The starting design was a nanobody, a single small antibody domain that meets its target mainly through three loops: CDR1 (around residues 26 to 34), CDR2 (around 50 to 58) and CDR3 (from about 96). Residues are numbered straight along each chain, not by an antibody scheme. The target was Cx9C motif-containing protein 4, a mitochondrial protein, from a fungus of the Agaricomycetes. How the starting design sat on it was unclear: the model gave no placement that could be trusted, so none of its contacts could be named. Structures and binding outcomes alike were computed, not measured, and experiments might disagree with them.

Target sequence: MSQGTPKPSEPPCQAEACALQACLNKNTYSPDKCDQHLRKLYKCCQSMYDSTDGKGESTACPMQSVVLRWLKTHGESP

Starting design: DVQLQESGGGLVQAGGSLRLSCAASGSISDAVIVGWWRQAPGKEREFVARILFFFGDQLADSVKGRFTISIDSAENTLALQMNRLKPEDTAVYYCFAYDSGSYWGQGTQVTVSS

In silico complex, binder last:
């Protein structure tokens, strides 16, 4: 997969995590303004876990169980 | 949905210390943000301290160097260590969590006497 190709020194989903962090820094008192960035990050993390049968890892991603729980609660399926 | 309960508030002399704790019904380390806000009577709620799971901790300038925020994963609690307390720190302190919705505790009163 070459779209937005990650470099070997960059963890999977790093771009999405950086976008979320930037949004949260701008919206200290209103983090719900950053929900779309959180969703994008967790969807990226879900794709990474799915493609690696749950064996992939990234410092930008929470554990798979957290991602699945969050996506399930917000109307997303794994 | 996270339920949060604060404890550890009370009356303390200026210069003293208190440690606040916040117990969570869900795993506190799963949240995107956990932190503390405070509100004095008749004033706006203000930010005190927060932890972002991918960025680390952040404290308001007014408490930097005096307050420390931490997570106890074994107890599943968020803590706020408050040192060198001032009367200006008197407020209701609220535990806060964000994982796509914002969740607030009921608050614990901290009163600092001069």
């Amino acid at each position: 997969m070459s779209q937005g190709t990650p470099k070997p020194s960059e963890p999977p989903c790093q771009a999405e995590a950086c976008a979320l962090q930037a949004c949260l820094n701008k919206n200290t008192y209103s983090p719900d303004k950053c929900d779309q960035h959180l969703r994008k990050l967790y969807k990226c993390c879900q794709s990474m876990y799915d493609s690696t049968d749950g064996k992939g890892e990234s410092t930008a991603c929470p554990m798979q169980s957290v991602v699945l729980r969050w996506l399930k609660t917000h109307g997303e399926s794994p | 949905d996270v339920q949060l309960q604060e404890s550890g508030g009370g009356l303390v002399q200026a210069g003293g210390s208190l440690r606040l704790s916040c117990a969570a019904s869900g795993s506190i380390s799963d949240a995107v943000i956990v932190g503390w806000w405070r509100q004095a009577p008749g004033k706006e709620r203000e930010f005190v301290a927060r932890i972002l799971f991918f960025f680390g901790d952040q404290l308001a300038d007014s408490v930097k160097g005096r307050f420390t925020i931490s997570i106890d994963s074994a107890e599943n609690t968020l803590a706020l260590q408050m040192n060198r307390l001032k009367p200006e720190d008197t407020a209701v302190y609220y535990c806060f969590a964000y994982d796509s919705g914002s969740y607030w505790g009921q608050g614990t009163q901290v009163t600092v006497s001069s």

The starting design was the first running best, and each round changed one or two residues of whichever design held that place.

The first round tried I33F, in CDR1. The predicted affinity of the I33F variant, set against the running best, came out even, and the starting design stayed in place. The mutation swapped a branched aliphatic side chain for a larger, flat aromatic one, both of them greasy. Neither I33 nor F33 had a dependable placement, so the contacts could not explain the tie.

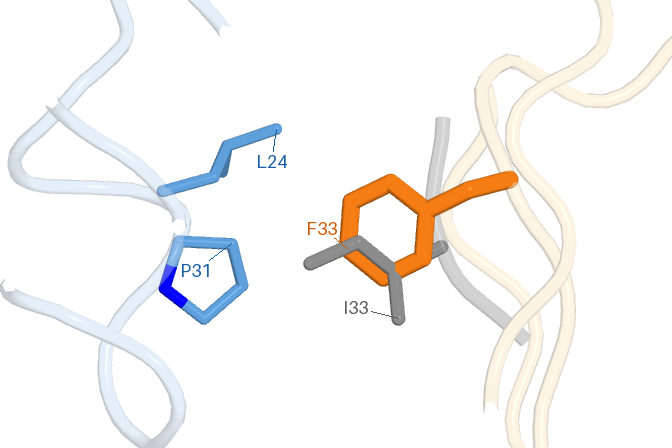
Close-up of I33F, with the old side chain in gray, the new one in orange and the target's L24 and P31 in blue. Only one of the repeated predictions is pictured each time, with dashes for its possible hydrogen bonds; only those that persist from model to model count as bonds in the text.

The next round tried G56A, in CDR2. Predicted binding outlook for G56A: likely neutral. The running best did not change. Alanine adds only a methyl group to glycine, a small step in size. With no trustworthy placement on either side of the change, nothing more could be read from it.

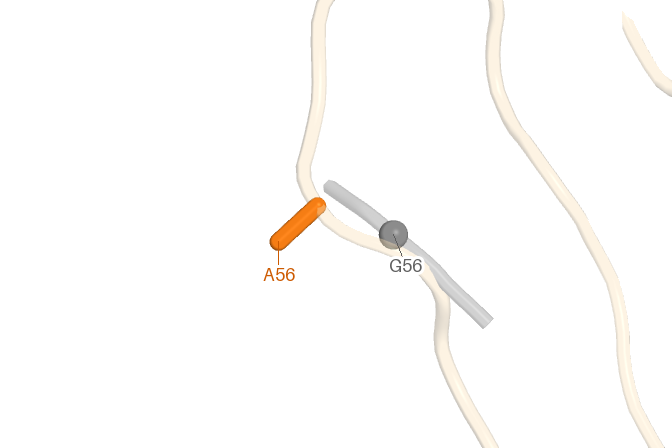
Close-up of G56A, with no target residue close enough to be drawn.

The third round moved to CDR3. Change: S100D. Predicted effect on the binder's hold on the target: neither tighter nor looser. The running best was kept. A small polar side chain had become a negatively charged one, but the model placed neither S100 nor D100 dependably, so whether that charge met anything on the target was unknown.

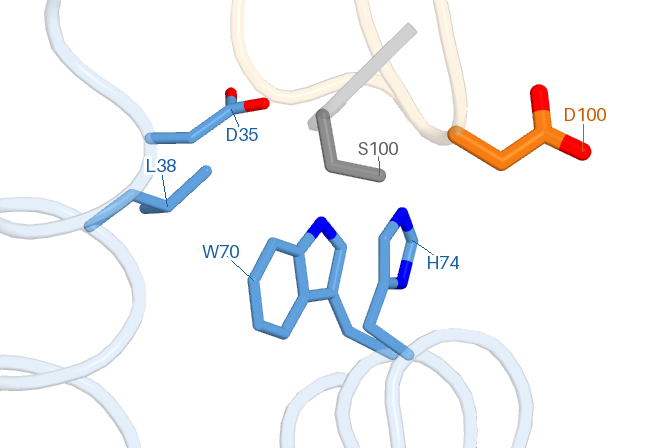
Close-up of S100D, with the target's D35, L38, W70 and H74.

The fourth round tried F54S, in CDR2. The affinity of the F54S variant, set against the running best, was predicted to come out even, and the starting design was retained. This was a drastic change on paper, from a large aromatic side chain to a small polar one. If F54 had been holding firmly to the target, a loss would have been expected, but its position was too uncertain to say what it had been doing.

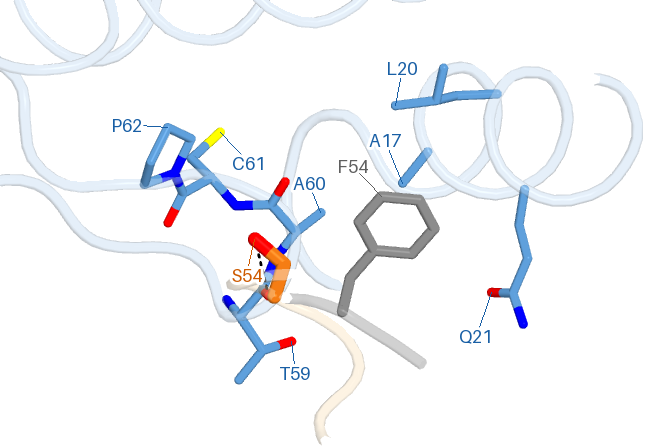
Close-up of F54S, with the target's A17, L20, Q21, T59, A60, C61 and P62.

The fifth round made two CDR3 mutations together, Y98V and S100K. Predicted binding outlook for the pair: likely negative. The running best stayed as it was. Y98V removed an aromatic ring and its hydroxyl, while S100K put a long, positively charged side chain where a small one had been. Neither residue was reliably placed before or after, and the two changes came together, so the blame could not be divided.

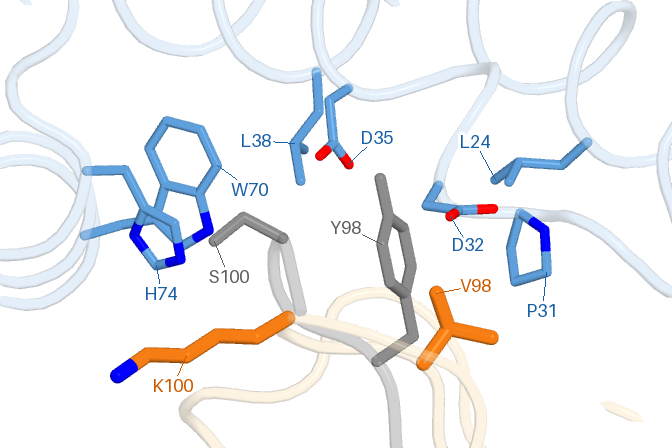
Close-up of Y98V and S100K, with the target's L24, P31, D32, D35, L38, W70 and H74.

The next round also held two mutations, D30E in CDR1 and F53Y in CDR2. Change: D30E with F53Y. Predicted effect on the binder's hold on the target: neither tighter nor looser. The starting design remained the running best. Both swaps were conservative. Glutamate keeps aspartate's negative charge on a slightly longer side chain, and tyrosine is phenylalanine with a hydroxyl added. That mildness fits a tie, though no contacts were placed well enough to confirm it.

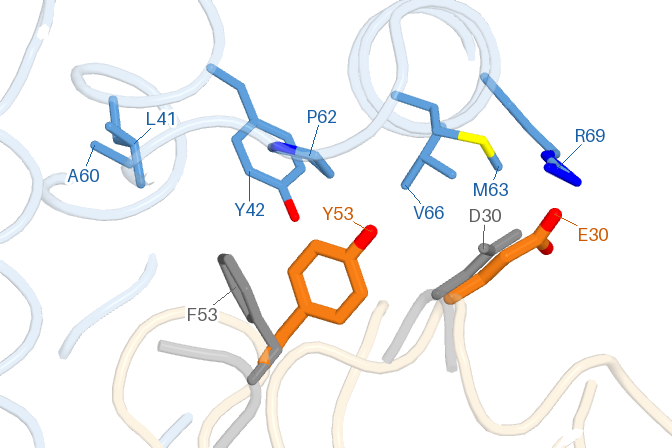
Close-up of F53Y and D30E, with the target's L41, Y42, A60, P62, M63, V66 and R69.

The following round tested F53Y alone. The predicted affinity of the F53Y variant, set against the running best, came out even, and nothing was carried forward. The added hydroxyl made no visible difference by itself, just as it had made none alongside D30E. Again the model offered no reliable placement for the residue in either form.

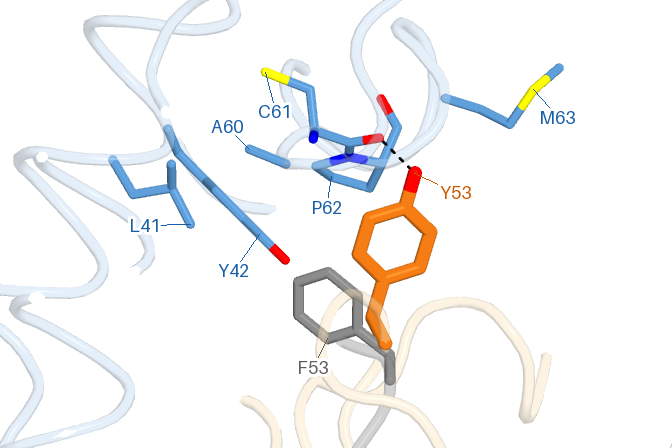
Close-up of F53Y, with the target's L41, Y42, A60, C61, P62 and M63.

The eighth round returned to position 54 in CDR2 with F54L. Predicted binding outlook for F54L: likely positive. This variant became the new running best. F54 had had no dependable placement, whereas L54 was modelled resting against the target's A60. Leucine is still greasy but smaller than phenylalanine, and it may have suited the small alanine better for that reason.

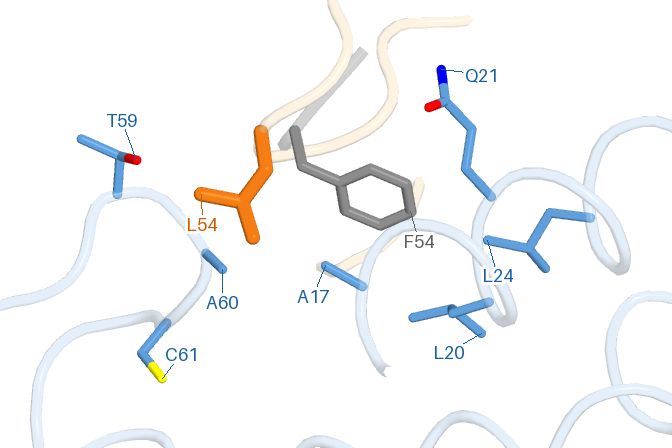
Close-up of F54L, with the target's A17, L20, Q21, L24, T59, A60 and C61.

With L54 in place, the next round tried Q58Y, near the end of CDR2. Change: Q58Y. Predicted effect on the binder's hold on the target: looser. The running best kept Q58. There, the binder's Q58 had been hydrogen-bonded to the target's N25, two polar side chains well matched to each other. Y58 had no trustworthy placement, so that bond could no longer be counted on, which probably contributed to the loss.

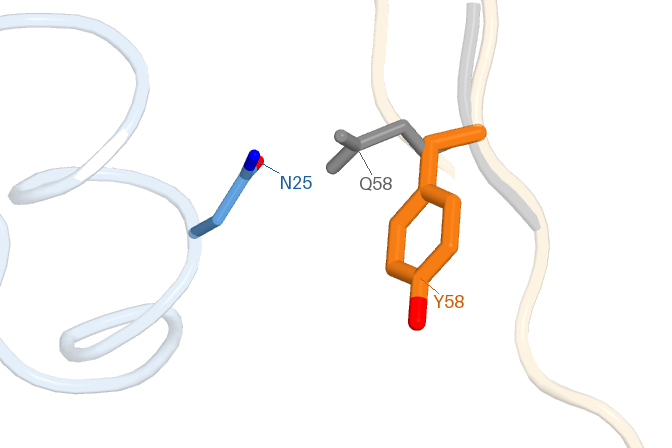
Close-up of Q58Y, laid onto the earlier design's pose, with the target's N25.

The tenth round tried L54M. The affinity of the L54M variant, set against the running best, was predicted to come out behind, so L54 stayed. The leucine had rested against the target's A60, and with methionine the reliable placement disappeared. Methionine is also greasy, so greasiness alone did not secure this position. Its longer, more flexible side chain may have settled less well.

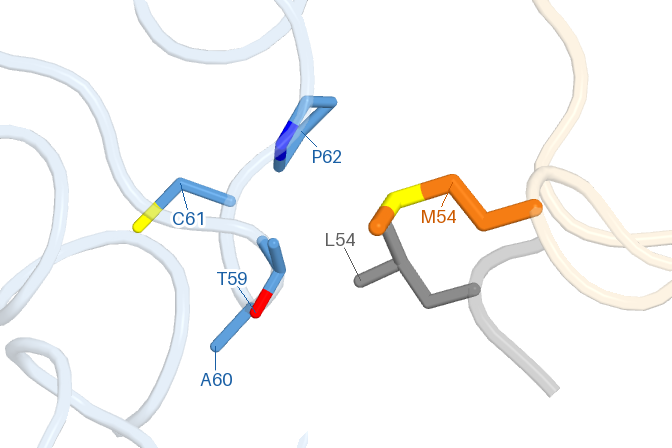
Close-up of L54M, with the target's T59, A60, C61 and P62.

Round eleven tried Y98R, in CDR3. Predicted binding outlook for Y98R: likely strongly negative. The running best kept its tyrosine. In that design Y98 lay against the target's P31 and L38 and formed a hydrogen bond with the target's D35. R98 was not dependably placed at all. Arginine's positive charge might have seemed a match for the acidic D35, but it has no aromatic ring, and the prediction suggested that charge could not stand in for what tyrosine supplied.

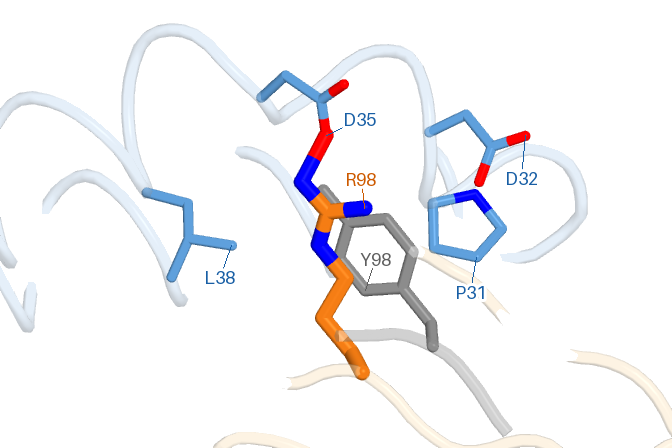
Close-up of Y98R, with the target's P31, D32, D35 and L38.

The next round paired S29H in CDR1 with F53S in CDR2. Change: S29H with F53S. Predicted effect on the binder's hold on the target: tighter. Both mutations were carried into the new running best. S29 had made no steady contact, and H29 only grazed the target's V66. F53 had lain against the target's Y42 and P62, and S53 gave that up. Elsewhere, the binder's L54 gained contact with P62 and F55 gained contact with L20, while D30 lost its contact with V66. The gains at 54 and 55 may have outweighed the losses, but the two mutations were not separated, so neither could be credited.

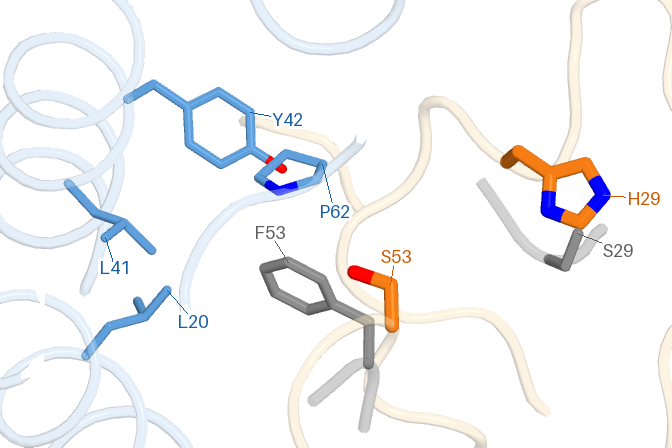
Close-up of F53S and S29H, with the target's L20, L41, Y42 and P62.

The following round combined two CDR2 mutations, S53N and Q58Y. The predicted affinity of the S53N and Q58Y variant, set against the running best, came out far behind, and neither was kept. Taken locally, the new contacts looked respectable: N53 formed a hydrogen bond with the target's Y42 and also lay against Y42 and P62, while Y58 lay against N25. But Q58's hydrogen bond to N25 was gone, and so were the contacts of the binder's F47 with Y29, L54 with A60 and F55 with L20. Those losses probably cost more than the new contacts returned. Q58Y had fared badly alone in an earlier design, but the share due to S53N remained unknown.

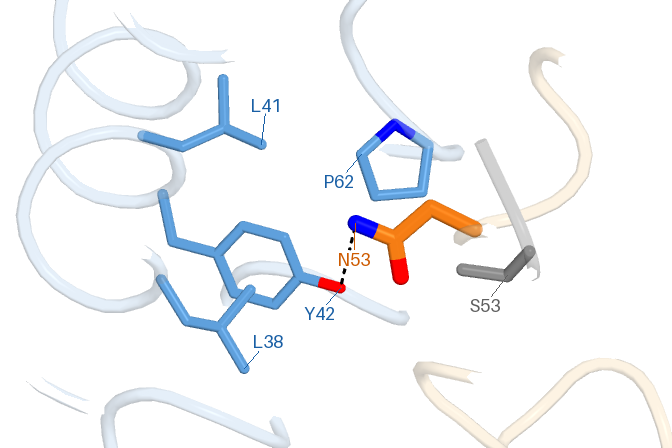
Close-up of S53N, with the target's L38, L41, Y42 and P62.

The next round replaced two acidic residues, with D57T in CDR2 and D99L in CDR3. Predicted binding outlook for the pair: likely negative. The running best was unchanged. Position 57 made no steady contact before or after. At position 99, the hydrogen bond to the target's W70 came from the binder's backbone, not its side chain, and it survived the change to leucine. The only contact lost was between the binder's S100 and the target's H74, too little to explain the result with any confidence.

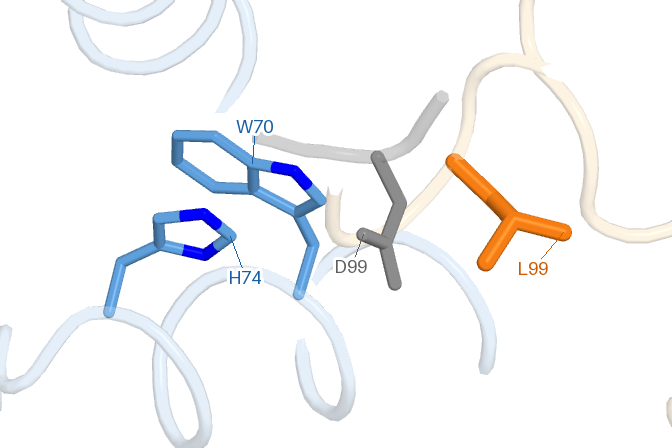
Close-up of D99L, with the target's W70 and H74.

The fifteenth round tried S100G, in CDR3. Change: S100G. Predicted effect on the binder's hold on the target: tighter. G100 joined the running best. The serine had leaned on the target's H74, while the glycine only lightly met D35, L38, W70 and H74. Having no side chain, glycine takes up the least room, and that may have helped the loop fit among these larger residues.

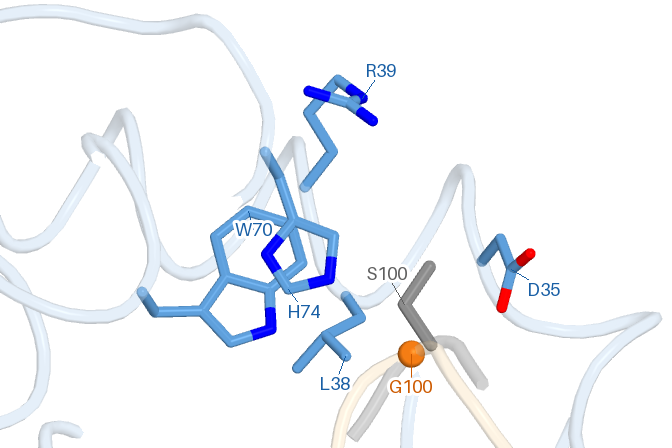
Close-up of S100G, with the target's D35, L38, R39, W70 and H74.

The next round tried Y98L. The affinity of the Y98L variant, set against the running best, was predicted to come out far behind, so Y98 stayed. By now the tyrosine's side chain was modelled with hydrogen bonds to the target's D35 and to the backbone of P31, and it lay against P31, D32 and L38. Leucine is greasy, but its side chain cannot form hydrogen bonds, and it had no trustworthy placement here. Losing the polar half of tyrosine's role probably mattered.

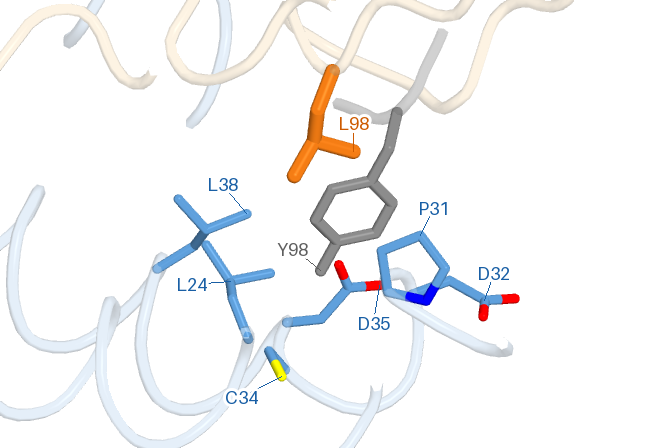
Close-up of Y98L, with the target's L24, P31, D32, C34, D35 and L38.

The following round paired F55L in CDR2 with D99L in CDR3. Predicted binding outlook for the pair: likely strongly negative. Neither was carried forward. F55 had lain against the target's A17, L20 and Q21, but the smaller L55 kept only Q21. At position 99, the backbone hydrogen bond to W70 was reduced to a light touch, and the binder's F47 lost its own backbone hydrogen bond to Y29. The shrunken contact at 55 likely hurt, but the pair was never split, so the loss could not be assigned to one mutation.

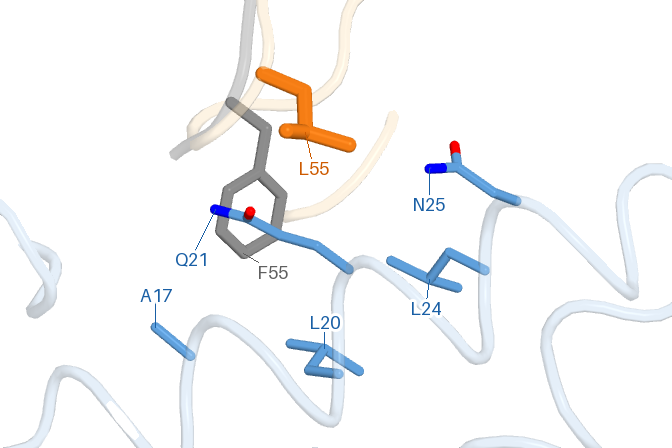
Close-up of F55L, with the target's A17, L20, Q21, L24 and N25.

The eighteenth round brought back I33F, now on a much-changed design. Change: I33F. Predicted effect on the binder's hold on the target: tighter. F33 was carried into the running best. I33 had touched the target's P31, and F33 reached both P31 and L24. The binder's L52 and Y98 also gained contact with L24, while R50 lost T28 and Y98 lost D32. The larger aromatic side chain probably helped by covering more of the greasy surface. The same mutation had tied on the starting design, so its value seemed to depend on its surroundings.

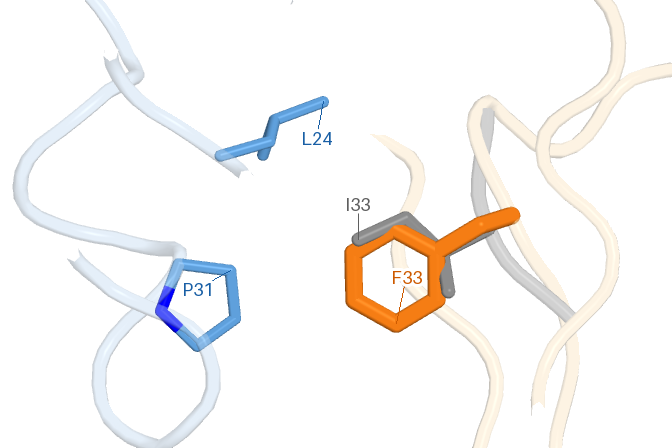
Close-up of I33F, with the target's L24 and P31.

That was the last round, and its variant was the overall best. It carried S29H, I33F, F53S, F54L and S100G, and was predicted to bind far better than the starting design, this time with a confidently modelled interface.

Final design: DVQLQESGGGLVQAGGSLRLSCAASGSIHDAVFVGWWRQAPGKEREFVARILSLFGDQLADSVKGRFTISIDSAENTLALQMNRLKPEDTAVYYCFAYDGGSYWGQGTQVTVSS

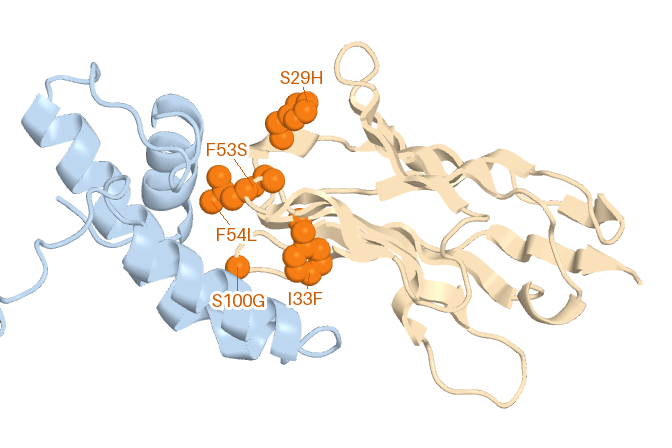
The whole final complex, with the target in pale blue, the binder in pale orange and the side chains that differ from the start as orange spheres.

What this target wants from a binder, as far as the predictions go, is a greasy surface with a few well-placed polar contacts. Position 98 carries the clearest lesson. The predictions favor tyrosine, which combines an aromatic ring beside the target's L24, P31 and L38 with hydrogen bonds to D35 and the backbone of P31. Arginine and leucine were both far worse there, and valine was worse in a pair.

In CDR2, they favor leucine at 54, near the target's A60, C61 and P62. Phenylalanine and methionine both did less well. They also favor glutamine at 58, bonded to N25, since tyrosine lost ground alone and again in a pair. Phenylalanine at 55 looks worth keeping against A17, L20 and Q21, though leucine was tried there only alongside D99L.

In CDR1, phenylalanine at 33 is favored against L24 and P31 once the rest of the interface is in place. Aspartate at 30 forms a modelled salt bridge with the target's R69, so an acidic residue makes sense there, although glutamate was tested only in a pair that tied.

In CDR3, glycine at 100 is favored over serine, and bulk there is a risk, though lysine was tested only beside Y98V. Position 99 meets W70 through its backbone, yet both pairs containing D99L did worse, so changing it calls for caution. Serine at 53 is less certain still, because it arrived together with S29H. The broader caution is that a new contact at one position, as with N53, is no gain if its neighbors lose their hold.